Researcher: A phenylalanine on a loop marks the site on this target, the ferredoxin subunit of a nitrite reductase or ring-hydroxylating dioxygenase from Mesonia.

The target sequence is MMNRYFTALVSILLLIACSSDNINQNNPYLLDVNVSFTVNTSLPQYTSLNFPSDPVYVSNYGNGGIVIINTGSGYVAWDATDPNHIRNTDCTSMSINGLTLVCSCEDNTYDLFTGNFIKGDELEYTLYNYRVTEVGEGVLKVSNN

The starting minibinder, 66 residues long, is SREAIRRRNRRIRLQPLGFLIQFLQQLQQMLANGGGLSEEEKEQVRQRIAKSQRPIRQLREIIAAQ

In silico complex, binder last:
């Protein structure tokens, strides 16, 4: 039977970890990074987001940058870091290959619509997801908070 | 379970495939109807049709590999 002090300690630890939006739950390979930025689809670098299945990579956010794609019925966004191994100088971020993300080090491959792996050995984690909301005409907010 | 995940992924992938095919058909109809489009607008439509071909093929291949 668990004693009262152990139960109280677990409860206190849960309260300290209240920023779950900033924490990649149960993923030992990703860092907690606060993300909140906007993308204007009128700008030349983002106009592909007005068409389904034409993804863009946005550097300098999240762990290894963020990939955004129009699904035809909405938008999804993923961290470009392979969620199944520790990020290193040879595998800093994955590359877009059409509708997939591919890790060059281990050939792990994820589809951009589901974030699920489609190639790799004993993979445990799917792509880290960011929320995408439209906050103005053609203006997308990408966040995990 | 692995089977439930595969069914969910297939379902999620089929929806955008249907959307892309429908989008491609609409673009092809715009060229076929022709009226009211400038030559520059027709070229933009042709470029978007060409860009749509690879995503459709790739998505079919991903679904078939399930």
């Amino acid at each position: 039977m668990m004693n009262r002090y152990f139960t109280a300690l677990v409860s206190i630890l849960l309260l300290i970890a209240c920023s779950s939006d900033n924490i990649n739950q149960n993923n030992p390979y990703l860092l907690d990074v606060n993300v909140s930025f906007t993308v204007n689809t009128s700008l030349p670098q983002y106009t592909s987001l007005n068409f389904p299945s034409d993804p863009v990579y946005v550097s300098n956010y999240g762990n290894g940058g963020i990939v955004i794609i129009n699904t035809g019925s909405g938008y999804v966004a993923w961290d470009a870091t392979d969620p199944n191994h520790i990020r290193n100088t040879d595998c800093t971020s994955m590359s877009i290959n059409g509708l997939t993300l591919v890790c060059s080090c281990e050939d792990n491959t994820y589809d951009l619509f589901t974030g699920n792996f489609i190639k790799g050995d004993e993979l445990e984690y799917t792509l880290y997801n960011y929320r995408v909301t439209e906050v103005g005409e053609g203006v997308l907010k990408v966040s995990n908070n | 379970s692995r089977e439930a995940i595969r069914r969910r992924n297939r379902r999620i992938r089929l929806q955008p495939l249907g959307f892309l095919i429908q989008f491609l058909q609409q673009l092809q109809q715009m060229l076929a109807n022709g009226g009211g489009l400038s030559e520059e607008e027709k070229e933009q439509v042709r470029q978007r049709i060409a860009k749509s071909q690879r995503p459709i093929r790739q998505l079919r291949e991903i679904i078939a590999a399930q």

Modeller: That residue is the target's Phe113, and both binder helices lie against it. All structures and binding outcomes here are computed, with nothing measured. Each variant carries one replacement and is compared with the best design so far, the reference.

Researcher: Say the binder has asparagine in place of Arg48. Gain, loss, or no real change in binding?

Modeller: A predicted loss. Arg48, on helix 2, rests against the target's Phe51 and forms a salt bridge with its Asp54. Short, neutral asparagine probably cannot do both jobs, though the variant has no reliable pose to inspect.

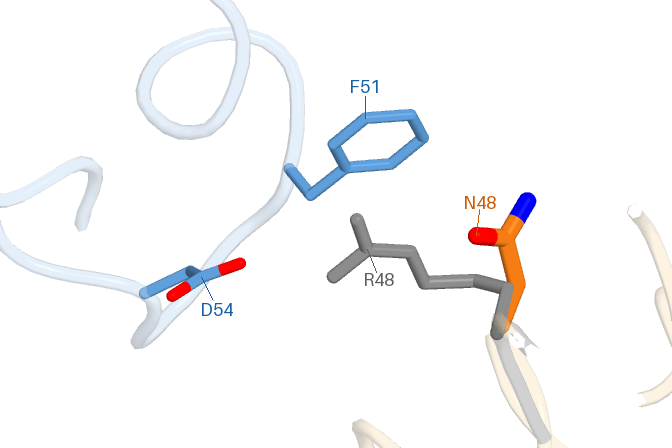
Asparagine (orange) in place of Arg48 (gray), overlaid on the earlier pose, with target Phe51 and Asp54 (blue). Dashes in these pictures mark polar contacts in a single prediction; a bond that most other predictions lack is treated as absent in the text.

Researcher: Would I regret ordering isoleucine in place of Gln15?

Modeller: No, predicted binding improves, and this becomes the reference. Either side chain, on helix 1, only grazes the target's Ser73, so local contacts don't explain the gain. Elsewhere, binder Pro16 now meets target Thr71, and binder Gln66 meets target Ile118.

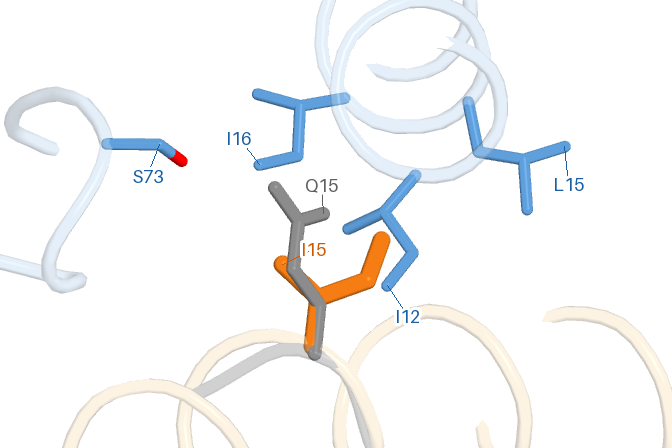
Isoleucine in place of Gln15, with the old binder overlaid on the new pose, and target Ile12, Leu15, Ile16 and Ser73.

Researcher: What would you expect glutamine in place of Leu20 to do to binding?

Modeller: Weaken it greatly, by prediction. Leu20, on helix 1, sits against the target's Pro52 and Ser53, and the variant cannot be placed with confidence. A polar amide probably pays too much to shed its water there.

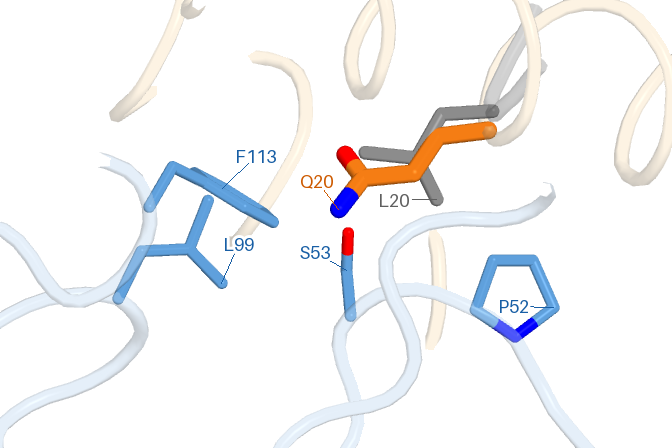
Glutamine in place of Leu20, overlaid on the earlier pose, with target Pro52, Ser53, Leu99 and Phe113.

Researcher: Is asparagine in place of Phe19 deleterious to binding?

Modeller: Yes, severely so in the prediction, and the pose becomes uncertain. Phe19, on helix 1, covers the target's Gly72 and Ser73. Such small residues let a flat ring lie near the backbone, and asparagine likely offers too little nonpolar surface.

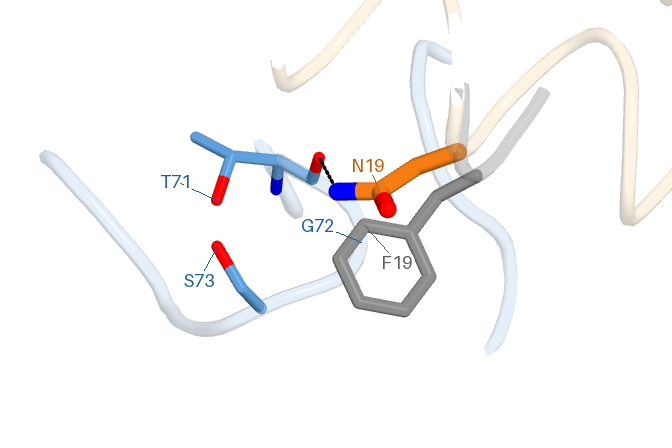
Asparagine in place of Phe19, with target Thr71, Gly72 and Ser73.

Researcher: Would the variant with phenylalanine in place of Gln66 bind better or worse than the reference?

Modeller: Far worse, as modelled. Gln66, the binder's last residue, touches the target's Ile118. A ring might seem to suit that hydrophobic neighbour, but no dependable pose emerges, and the contacts don't say why.

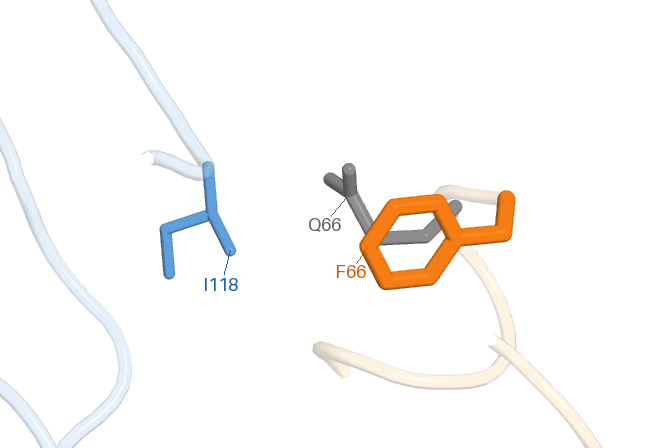
Phenylalanine in place of Gln66, with target Ile118.

Researcher: Suppose we put tryptophan in place of Phe23. Gain, loss, or no real change?

Modeller: A large predicted loss. Phe23, on helix 1, nestles against the target's Phe51 and Pro52. Tryptophan is also aromatic, but its larger ring may not fit; without a trustworthy pose, that remains an inference.

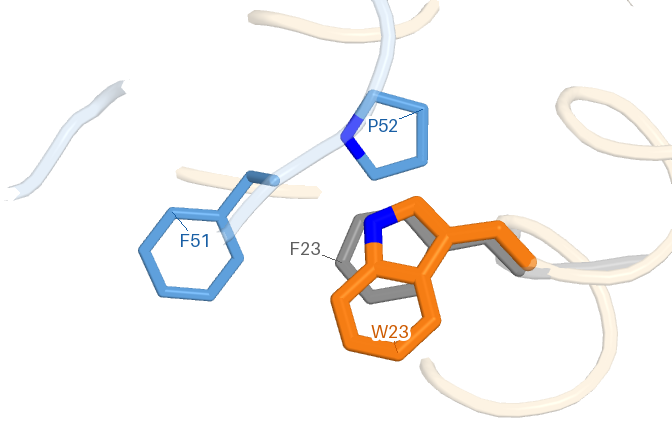
Tryptophan in place of Phe23, with target Phe51 and Pro52.

Researcher: Is valine in place of the binder's Ile12 something I'd regret ordering?

Modeller: Probably; predicted binding gets much worse, with no clear placement on the target. Ile12, on helix 1, presses on the target's Phe113 and Thr114. Valine is just one carbon smaller, which suggests this contact needs isoleucine's full reach.

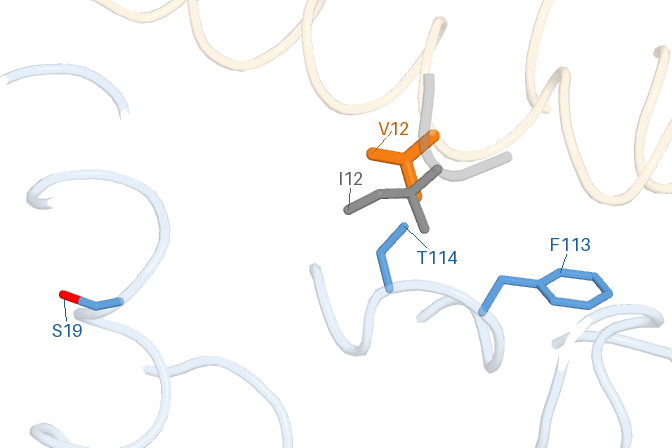
Valine in place of Ile12, with target Ser19, Phe113 and Thr114.

Researcher: What should threonine in place of Asn9 do to binding strength, if anything?

Modeller: It is expected to weaken it sharply. Asn9, on helix 1, leans on the target's Thr114, while the variant's pose is unresolved. Threonine is polar too, but its branch near the backbone may suit neither the contact nor the helix.

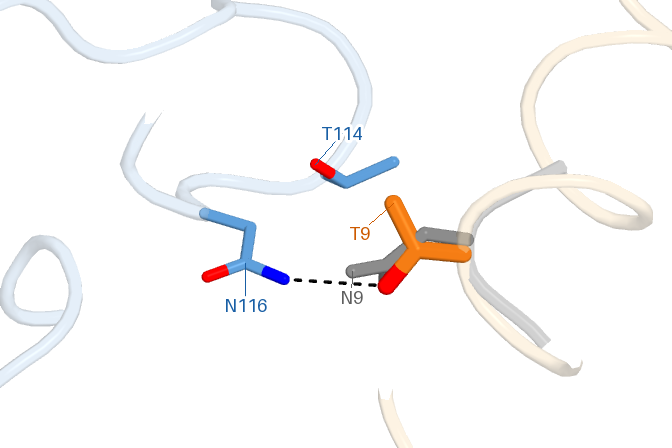
Threonine in place of Asn9, with target Thr114 and Asn116.

Researcher: Is valine in place of Pro16 deleterious?

Modeller: No, it is predicted to be highly advantageous, and becomes the reference. Valine keeps the contact with target Phe113 and drops the one with Thr71. Binder Pro55 gains target Ser53, while binder Arg13, Phe23 and Leu59 lose their packing against target Thr114, Phe51 and Leu99, respectively. That hardly explains the gain. Plausibly, valine restores the backbone hydrogen bond that proline cannot donate, steadying helix 1 while staying compact.

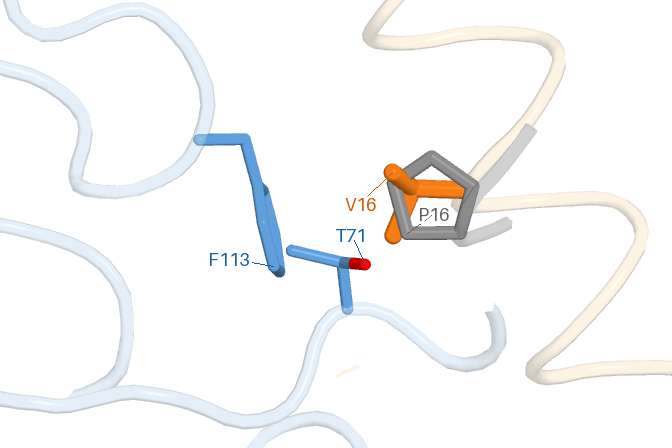
Valine in place of Pro16, with target Thr71 and Phe113.

Researcher: With leucine in place of Val16, is binding better or worse?

Modeller: Far worse than the reference, by prediction. Leucine reaches the target's Thr71 as well as Phe113, and binder Arg13 gains packing against target Asp111, but binder Leu59 loses Phe113. The bulkier side chain may crowd helix 2 away from that ring.

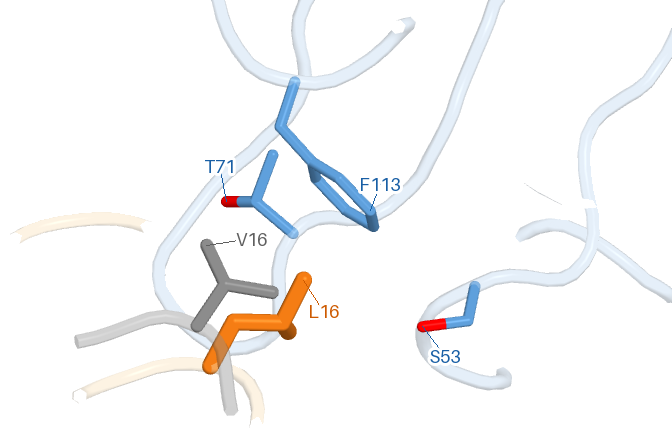
Leucine in place of Val16, with target Ser53, Thr71 and Phe113.

Researcher: Say we put tryptophan in place of Ile62. Gain, loss, or no real change?

Modeller: A computed loss. Ile62, on helix 2, touches only the target's Ile118; tryptophan adds its Leu99, Thr100 and Asp111. Binder Phe23 and Leu59 also regain target Phe51 and Leu99. However, binder Arg54 and Gln58 lose their hydrogen bonds to target Asn97, and Gln58 leaves target Gly98. The big ring seems to buy packing at its neighbours' expense.

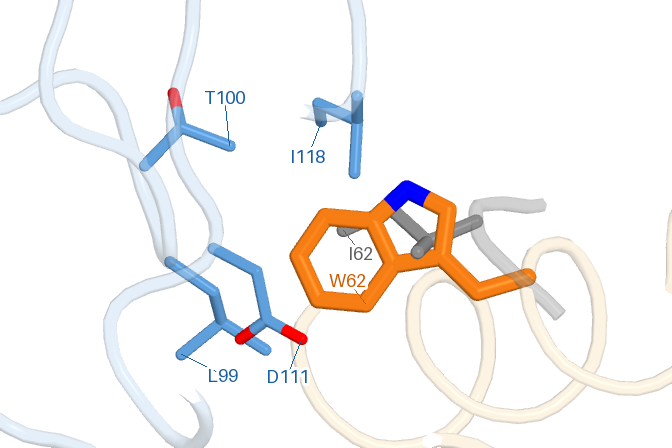
Tryptophan in place of Ile62, with target Leu99, Thr100, Asp111 and Ile118.

Researcher: Would I regret ordering arginine in place of the binder's Pro55?

Modeller: No, modelled binding improves, making this the reference. Arginine keeps proline's contacts with target Ser53 and Leu99, adds Gly98, and hydrogen bonds to the Ser53 backbone. Binder Phe23 regains target Phe51, binder Lys51 meets target Asp54, and binder Gln66 hydrogen bonds to the backbone of target Ile118, though binder Arg54 loses its bond to target Asn97. Longer reach and relieving helix 2 of a proline may both contribute.

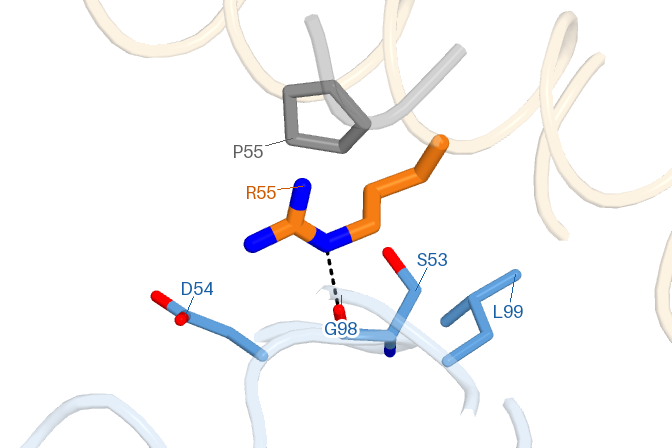
Arginine in place of Pro55, with target Ser53, Asp54, Gly98 and Leu99.

Researcher: What would you expect from methionine in place of Arg55?

Modeller: Probably no change in predicted binding, so arginine stays. Methionine lies against the same target residues, Ser53, Gly98 and Leu99, without the hydrogen bond. That suggests neither the bond nor the charge is essential.

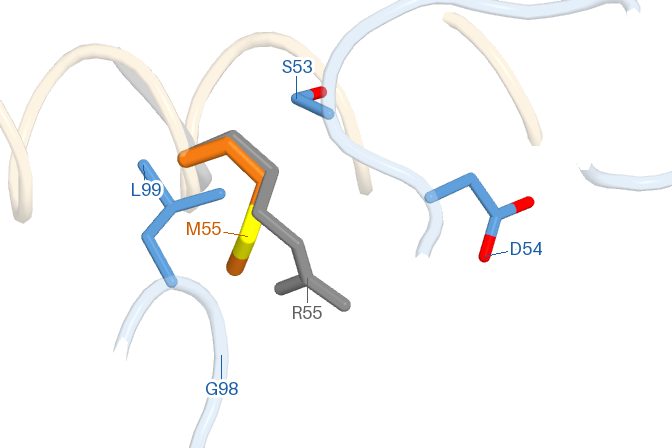
Methionine in place of Arg55, with target Ser53, Asp54, Gly98 and Leu99.

Researcher: Is glutamine in place of Ile15, restoring the starting residue, deleterious?

Modeller: No, it is predicted to be neutral, and the reference keeps isoleucine. Neither residue holds a lasting target contact, although binder Gln66 loses its hydrogen bond to target Ile118. Isoleucine's earlier advantage may depend on the surrounding sequence.

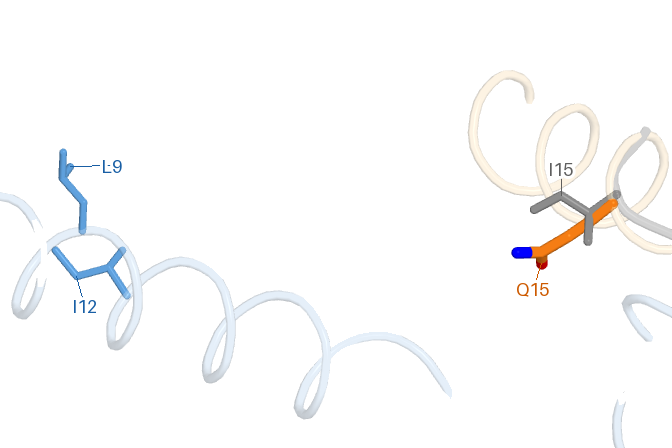
Glutamine in place of Ile15, with target Leu9 and Ile12.

Researcher: Would the variant with lysine in place of Arg55 bind better or worse?

Modeller: Neither; it is computed to be about the same, so arginine remains. Lysine, also long and positive, reproduces the packing and the hydrogen bond to target Ser53. Binder Lys51 stops packing against target Asp54, at no evident cost.

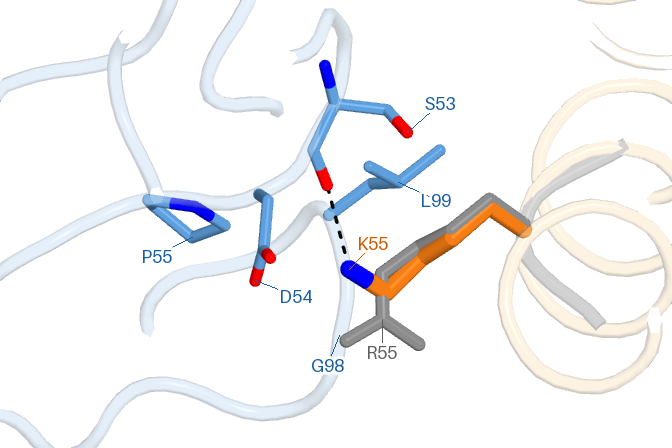
Lysine in place of Arg55, with target Ser53, Asp54, Pro55, Gly98 and Leu99.

Researcher: Suppose the binder has leucine in place of Arg2. Gain, loss, or no real change?

Modeller: No real change is predicted, and the reference stands. Neither residue, at the start of helix 1, consistently touches the target, which probably explains the indifference.

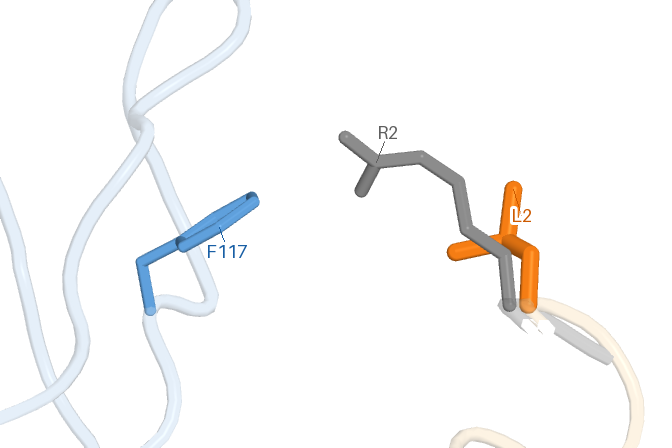
Leucine in place of Arg2, with target Phe117.

Researcher: Which design comes out best overall?

Modeller: The one with isoleucine in place of Gln15, valine in place of Pro16 and arginine in place of Pro55. It is predicted to bind far better than the start, with a confidently modelled interface.

Its sequence is SREAIRRRNRRIRLIVLGFLIQFLQQLQQMLANGGGLSEEEKEQVRQRIAKSQRRIRQLREIIAAQ

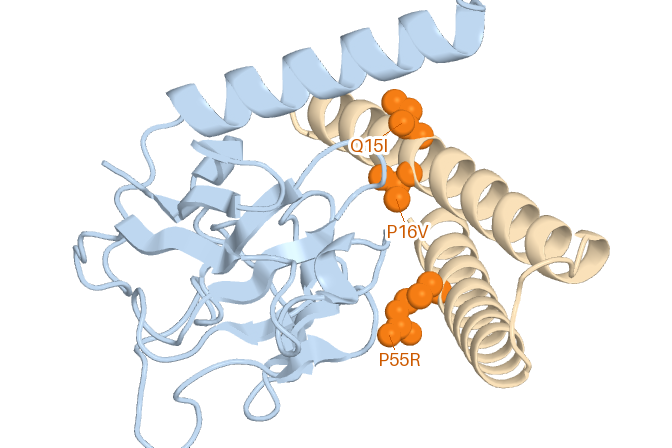
The final complex, with the target pale blue, the binder pale orange and side chains that differ from the start as orange spheres.

Researcher: So what does this target want from a binder?

Modeller: On helix 1, the predictions favor closely sized nonpolar side chains: Ile12 and compact Val16 against target Phe113, Phe19 over target Gly72 and Ser73, and Leu20 and Phe23 around target Pro52. They prefer Asn9 to threonine beside target Thr114. Binder Arg13 adds a salt bridge to target Asp111, though no variant tests it.

On helix 2, they favor Arg48 against target Phe51 and Asp54, and a long, flexible side chain at position 55, charged or not, spanning target Ser53, Gly98 and Leu99. Binder Gln58, also untested, hydrogen bonds to the backbone nearby, while binder Ile62 and the terminal Gln66 hold target Ile118. Binder positions 2 and 15 appear more tolerant in the final design.

The predictions argue against proline at binder positions 16 and 55, polar amides at 19 and 20, shorter side chains at 12 and 48, and extra bulk at 23, 62 and 66 or beyond valine at 16, even when that bulk touches more of the target.